The binder covered a largely helical face of a type II toxin-antitoxin system RelE/ParE family toxin from Prevotella, along with a short strand near its N terminus. On this surface, hydrophobic side chains lay interspersed with acidic and basic ones.

Target sequence: MARLIEFSRRSTGQLQKILTFYDERNGSDNYSRHFLKCLLEDVHRIAQTPTASSPSTRSDVRFFYLMGFTIIFRYNSKRVIVLSIRSSARKPLKIYQIK

The binder was an antibody Fv, made of heavy-chain (HC) and light-chain (LC) variable domains.

Starting design: VH: QVQLQETGGGLVQPGGSMKISCVTSGFTFSNYIMSWVRQSPGKGLEWVAEIIRLQDFVTTYYAPSVKGRFTVSRDDSQNMVYLQMNNLRAEDTGIYYCAQYTFGPDRFDYWGQGTTVTVSS VL: DIVLTQTPLTLPVSPGQRATISCRASQSLLSDGNNYLNWYQQKPGQPPKLLVHAATRLASGVPARFSGSGSGTDFTLTIHPVEPEDFATYYCQQGGQNPLTFGGGTKLEIK

Numbering runs sequentially along each chain, and residues without an HC or LC label belong to the target. All structures and binding outcomes were computed, and none had experimental support. Each trial altered the template, the best design so far, and was compared with it.

The first trial put phenylalanine in place of LC Gln97, a CDR-L3 residue with no steady hold on the target. The prediction was a probable improvement, and the variant became the template. The new ring rested against His34, suggesting that it made use of a surface the flexible glutamine had left free.

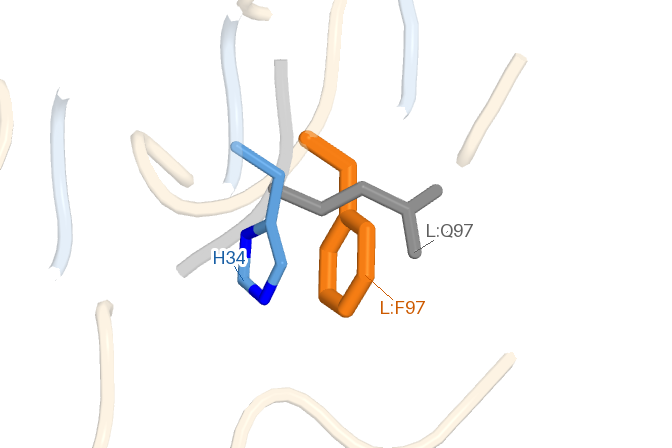
Phenylalanine in place of LC Gln97 near His34, with the old side chain (overlaid on the new pose) gray, the new one orange and the target blue. Dashes in these pictures mark polar contacts in a single prediction; the text goes by what most predictions agree on, which may be fewer bonds.

Next came threonine in place of LC Gly96, whose backbone hydrogen-bonded to His34. According to the prediction, this made the binder worse at holding the target, and glycine stayed. Threonine found no lasting contact, and LC Phe97 also left His34. A β-branched residue may have disturbed a loop shape that glycine adopted easily.

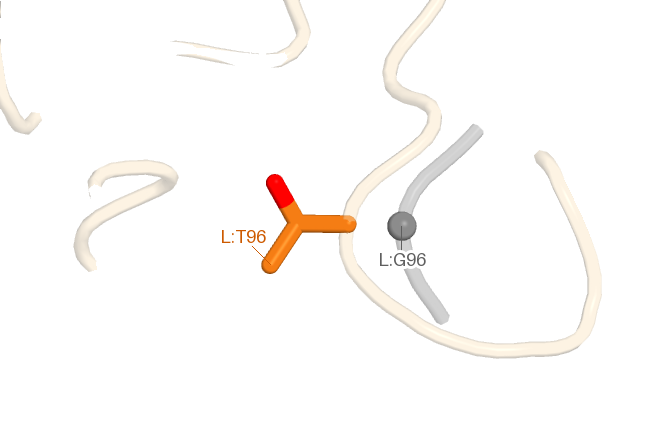
Threonine in place of LC Gly96, with the old binder overlaid on the new pose and no target residue near enough to draw.

Trial 3 placed arginine at HC Asn31 in CDR-H1, which hydrogen-bonded to the backbone of Ile5. With this substitution, the modelled hold on the target loosened greatly, and the template stood. Arginine made no steady contact and the pose shifted, although HC Tyr32 now met Ile5. The short amide had probably suited the distance to the strand better than a long, charged side chain.

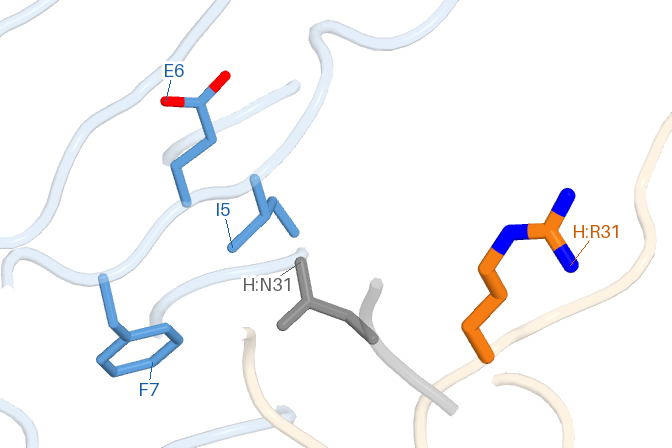
Arginine in place of HC Asn31, with Ile5, Glu6 and Phe7.

Trial 4 combined tyrosine in place of HC Ile33, which touched Leu40, with leucine in place of HC Phe57, a CDR-H2 residue lying across Thr12, Leu15, Gln16 and Leu19. Predicted engagement remained about steady, and neither was kept. Tyrosine still met Leu40, while leucine covered the same helical patch except for Leu19. Much of the nonpolar packing thus survived, which may explain the tolerance.

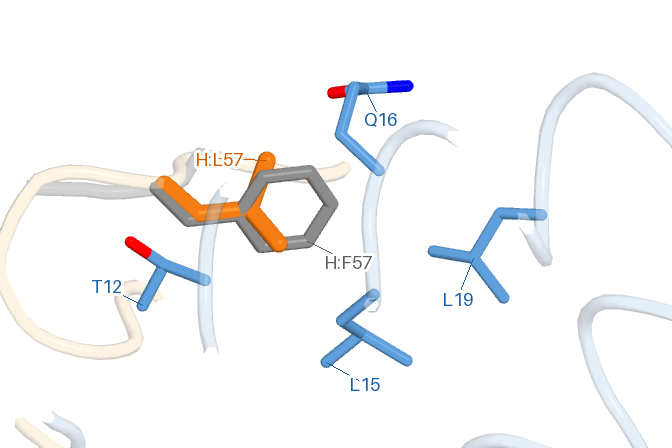
Leucine in place of HC Phe57, with Thr12, Leu15, Gln16 and Leu19.

In trial 5, tyrosine replaced LC Asn98, which hydrogen-bonded to Asp29 and Asn30 and lay against Asn30 and Arg33. Benchmarked against the template, the variant ranked far lower for predicted binding and was dropped. Tyrosine touched and hydrogen-bonded to Arg33 but lost Asp29 and Asn30. The compact amide, both donor and acceptor, apparently fitted this polar cluster better than a bulky ring.

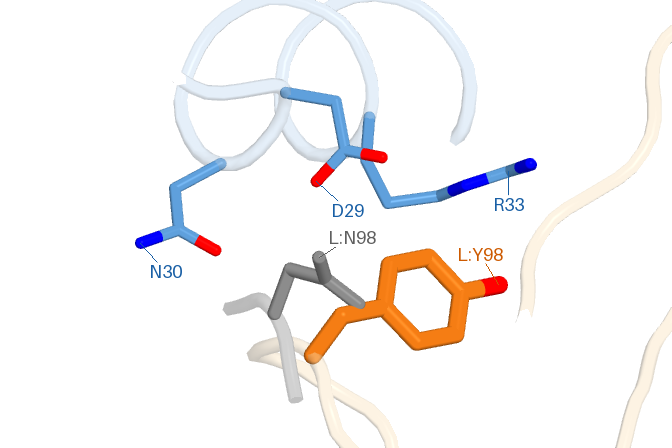
Tyrosine in place of LC Asn98, with Asp29, Asn30 and Arg33.

Trial 6 introduced tryptophan in place of HC Glu50, the CDR-H2 residue that formed salt bridges with Arg33 and Lys37. The computed verdict was a probable impairment, and a large one, so glutamate stayed. The indole leaned on Arg33, but the salt bridges vanished and the pose moved. Packing seemed a poor exchange for a carboxylate that balanced these positive charges.

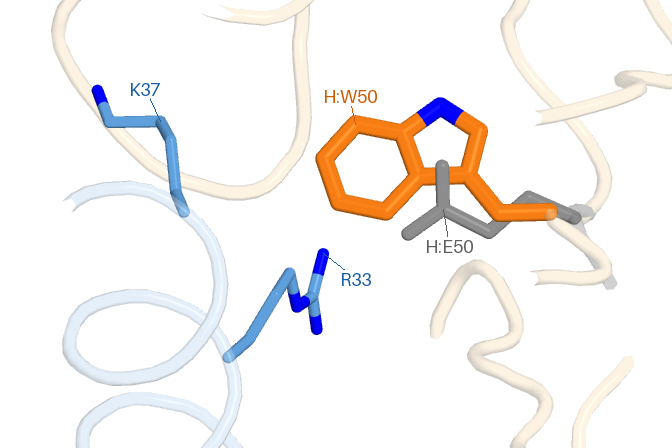
Tryptophan in place of HC Glu50, with Arg33 and Lys37.

Trial 7 paired aspartate in place of HC Arg107, which only grazed Glu41 and His44 from CDR-H3, with leucine in place of LC Gly96, the backbone partner of His34. The prediction made the binder much worse at holding the target, and both were discarded. Aspartate had no steady partner, leucine touched His34 without the hydrogen bond, and the pose shifted. Either the charge reversal near Glu41 or the loss of glycine could have been responsible.

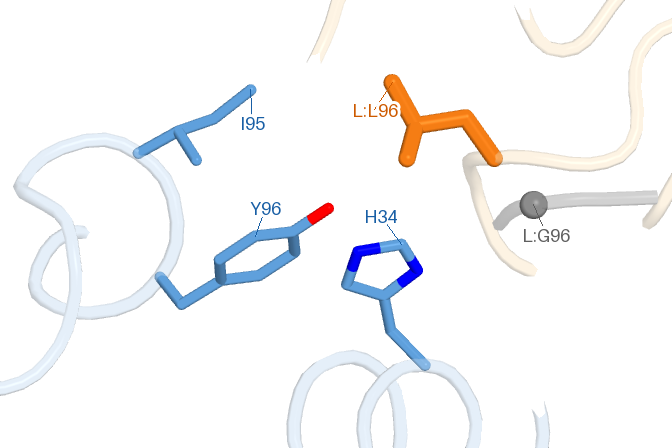
Leucine in place of LC Gly96, with His34, Ile95 and Tyr96.

Trial 8 put aspartate in place of HC Gly104, which brushed Leu40, Glu41 and His44, together with valine in place of LC Gly96 and arginine in place of LC Phe97, both in contact with His34. The modelled hold loosened, and the template was retained. Aspartate merely skimmed Ala2 and His44, valine hardly reached His34, and arginine turned to Asn30. The blame could not be divided, but every replacement of LC Gly96 had now lost its backbone hydrogen bond.

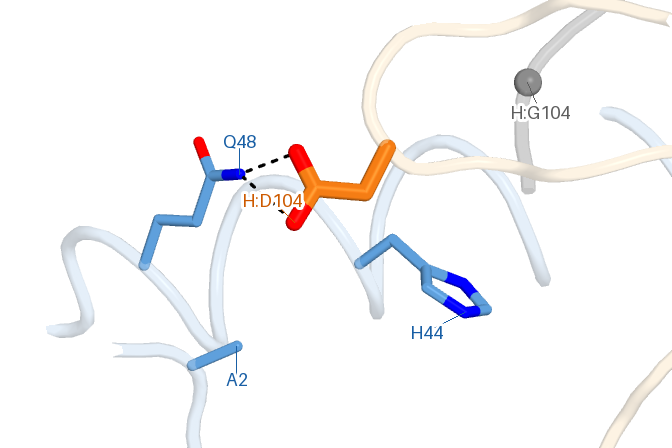
Aspartate in place of HC Gly104, with Ala2, His44 and Gln48 and the old binder overlaid on the new pose.

Trial 9 tested proline in place of HC Asp56, which made a salt bridge with Arg9 and a hydrogen bond to Thr12. Predicted engagement faded, and proline was rejected. It sat only loosely near Phe7 and Thr12 in a shifted pose. Proline could supply neither polar interaction, and its ring may also have constrained CDR-H2.

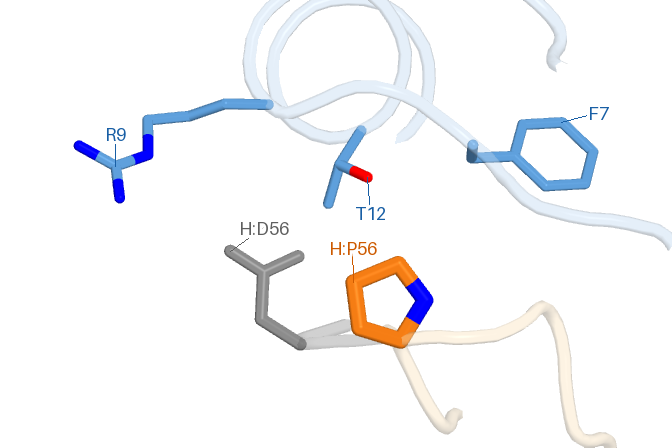
Proline in place of HC Asp56, with Phe7, Arg9 and Thr12.

Trial 10 joined serine in place of HC Phe108, a CDR-H3 residue without steady target contact, to phenylalanine in place of LC Tyr36, which touched Cys38 from CDR-L1. Against the template, the variant ranked higher for predicted binding, and both substitutions were carried forward. Serine stayed clear of the target, while LC Phe36 spread across His34, Lys37, Cys38 and Glu41. HC Phe103 gained Lys37 and Glu41, and the HC Gly104 backbone bonded to Glu41. Removing the hydroxyl may have let the ring settle closer, or serine may have freed CDR-H3 to adjust; the trial did not separate these effects.

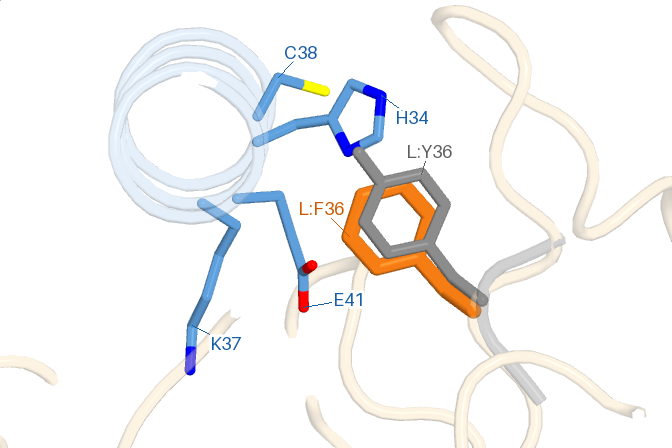
Phenylalanine in place of LC Tyr36, with His34, Lys37, Cys38 and Glu41.

Trial 11 put aspartate in place of HC Phe57, on the Leu15 and Leu19 patch, serine in place of HC Asp106, which hydrogen-bonded to Gln48, and phenylalanine in place of LC Ser31, which hydrogen-bonded to His34. A large impairment was predicted, and none was kept. Aspartate bonded to Thr12 but abandoned both leucines. Serine scarcely reached Gln48, and phenylalanine traded its predecessor's hydrogen bond for packing against His34 and Met67. A charge on a hydrophobic patch was a plausible cost, as were the lost polar bonds.

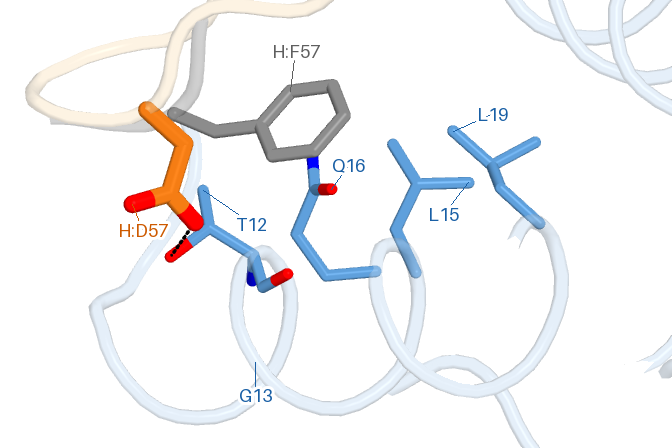
Aspartate in place of HC Phe57, with Thr12, Leu15, Gln16 and Leu19.

Trial 12 placed glycine at HC Glu50, the partner of Arg33 and Lys37, and asparagine at HC Gly104, whose backbone bonded to Glu41. It also put tyrosine in place of LC Asp32, which touched Cys38 and Leu66 close to the like-charged Asp42. According to the prediction, the binder became far worse at holding the target, and the template stood. The complex could not be modelled reliably, so no new contacts could be read. Removal of the glutamate was a suspect, given trial 6, but was not isolated.

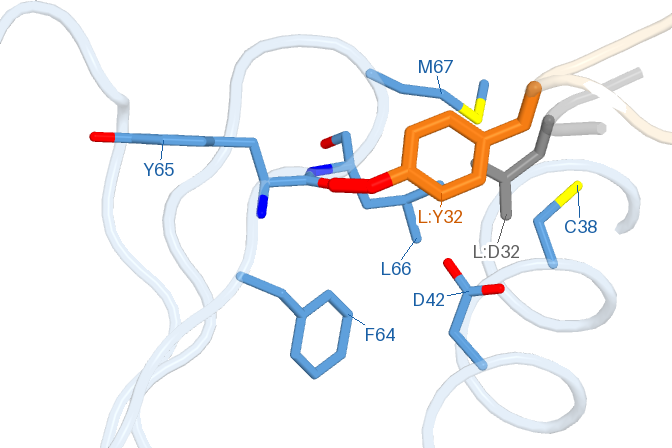
Tyrosine in place of LC Asp32, with Cys38, Asp42, Leu66 and Met67.

Trial 13 again put leucine in place of HC Phe57 on its helical patch, now with threonine in place of HC Tyr101, which hydrogen-bonded to Lys37. The modelled hold was essentially unchanged, and neither was adopted. Leucine once more kept Thr12, Leu15 and Gln16, while threonine made no steady contact. Both the reach to Leu19 and the tyrosine's bond appeared dispensable in this setting.

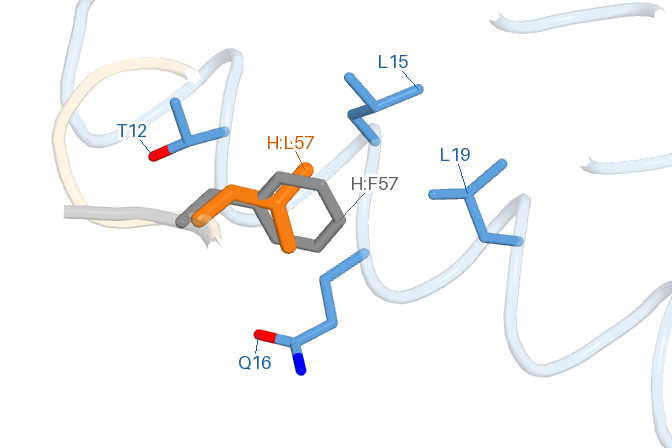
Leucine in place of HC Phe57, with Thr12, Leu15, Gln16 and Leu19.

Trial 14 tried tryptophan in place of LC Phe36, which lay against His34, Lys37, Cys38 and Glu41. Predicted engagement stayed about level, so the template kept phenylalanine. Tryptophan touched the same residues. Elsewhere, the LC Gly95 backbone gained a hydrogen bond to Lys37, and HC Lys67 lost its salt bridge with Asp29. The site seemed to accommodate the larger ring without rewarding it.

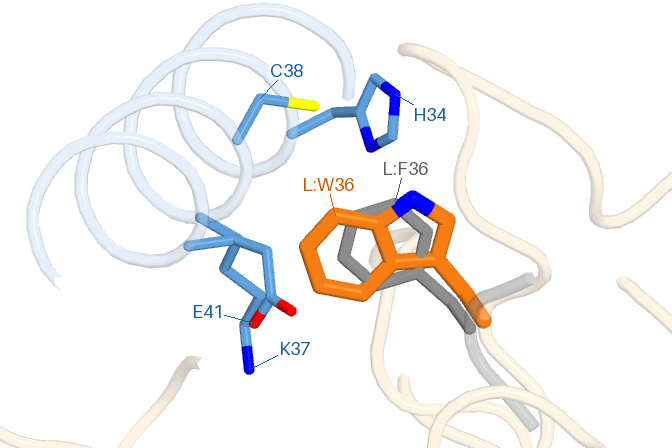
Tryptophan in place of LC Phe36, with His34, Lys37, Cys38 and Glu41.

Trial 15 combined tyrosine in place of HC Gly104, the backbone partner of Glu41, with aspartate in place of LC Asn98, by then hydrogen-bonded to Asp29, Asn30 and Arg33. The variant ranked below the template for predicted binding and was set aside. The tyrosine backbone bonded to His44 instead. Aspartate formed a salt bridge with Arg33 but lost its hydrogen bonds to Asp29 and Asn30 and brought negative charge close to Asp29. That repulsion may have contributed, as may the added bulk in CDR-H3.

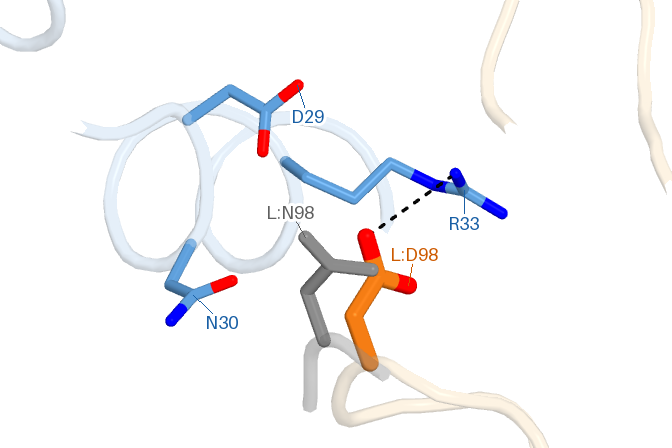
Aspartate in place of LC Asn98, with Asp29, Asn30 and Arg33.

Trial 16 put tyrosine in place of HC Leu54, which touched Phe7 and Leu40, tryptophan in place of LC Phe36, on the helix around Cys38, and serine in place of LC Leu100, which lay against Arg33. The computed outcome was a probable improvement, and all three entered the template. Tyrosine kept the leucine's partners, added Ile5 and hydrogen-bonded to His44, while neighbouring HC Gln55 bonded to the backbone of Ile5 and Phe7. Tryptophan preserved the existing contacts, and serine hydrogen-bonded to Arg33. Since tryptophan alone had made little difference, the gain probably involved tyrosine, serine or the combination.

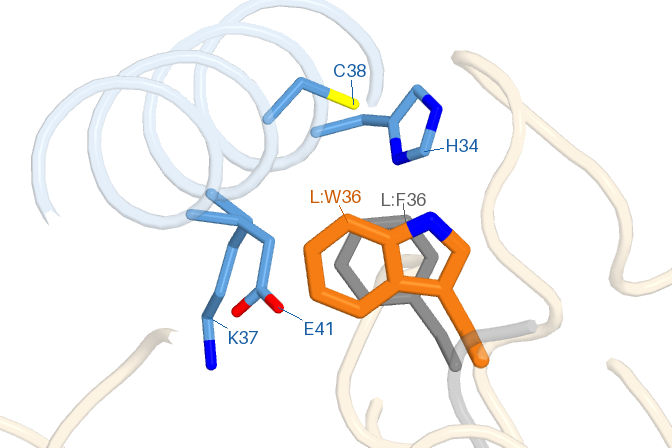
Tryptophan in place of LC Phe36, with His34, Lys37, Cys38 and Glu41.

Trial 17 introduced leucine in place of LC Asp32, still touching Cys38 and Leu66 near Asp42. The prediction left the binder no better or worse at holding the target, and aspartate remained. Leucine met Met67 instead. Relief of the charge repulsion may have been offset by the lost packing.

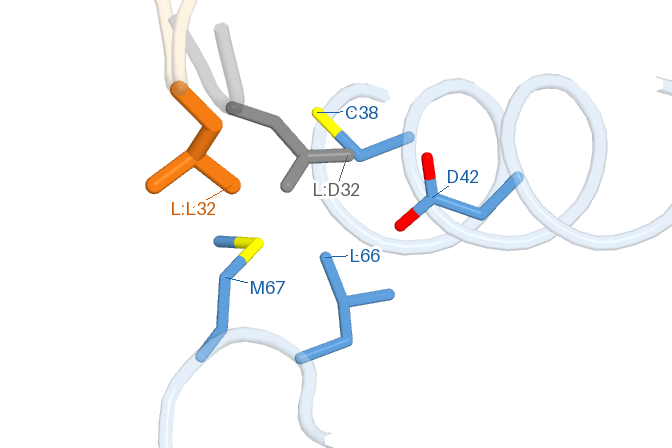
Leucine in place of LC Asp32, with Cys38, Asp42, Leu66 and Met67.

The best design was therefore the variant from trial 16, carrying HC Tyr54, HC Ser108, LC Trp36, LC Phe97 and LC Ser100. Its predicted binding ranked far above that of the starting design, and its interface was modelled with confidence.

Final design: VH: QVQLQETGGGLVQPGGSMKISCVTSGFTFSNYIMSWVRQSPGKGLEWVAEIIRYQDFVTTYYAPSVKGRFTVSRDDSQNMVYLQMNNLRAEDTGIYYCAQYTFGPDRSDYWGQGTTVTVSS VL: DIVLTQTPLTLPVSPGQRATISCRASQSLLSDGNNWLNWYQQKPGQPPKLLVHAATRLASGVPARFSGSGSGTDFTLTIHPVEPEDFATYYCQQGGFNPSTFGGGTKLEIK

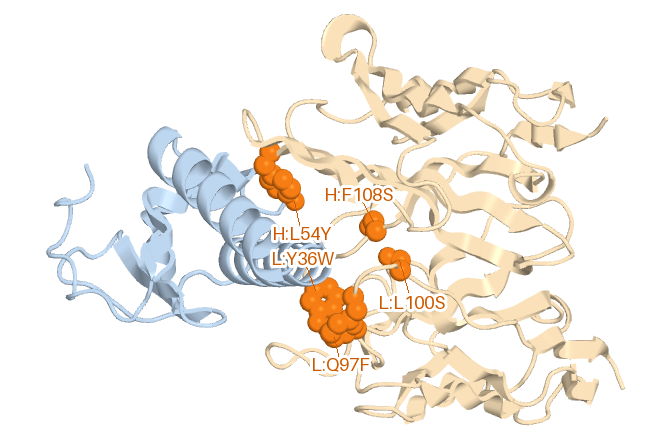
The whole final complex, with the target pale blue, the binder pale orange and side chains that differ from the start as orange spheres.

On this target, the predictions favored precise polar pairing alongside well-placed nonpolar rings. Arg33 and Lys37 were best met by glutamate at HC position 50, the Asp29 and Asn30 cluster by a neutral amide at LC 98, and the Ile5 backbone by asparagine at HC 31. Aspartate was preferred to proline at HC 56. The helix around His34 and Cys38 suited phenylalanine at LC 97 and phenylalanine or tryptophan at LC 36, while the Leu15 patch accepted phenylalanine or leucine at HC 57. Tyrosine at HC 54 and serines at HC 108 and LC 100 were favored only as parts of combinations.

The predictions argued against replacing the short polar anchors with bulky side chains and against giving up glycine at LC 96. Less certainly, because other substitutions came with them, they also disfavored replacing glycine at HC 104 and placing negative charge beside Asp29 or on the leucine patch.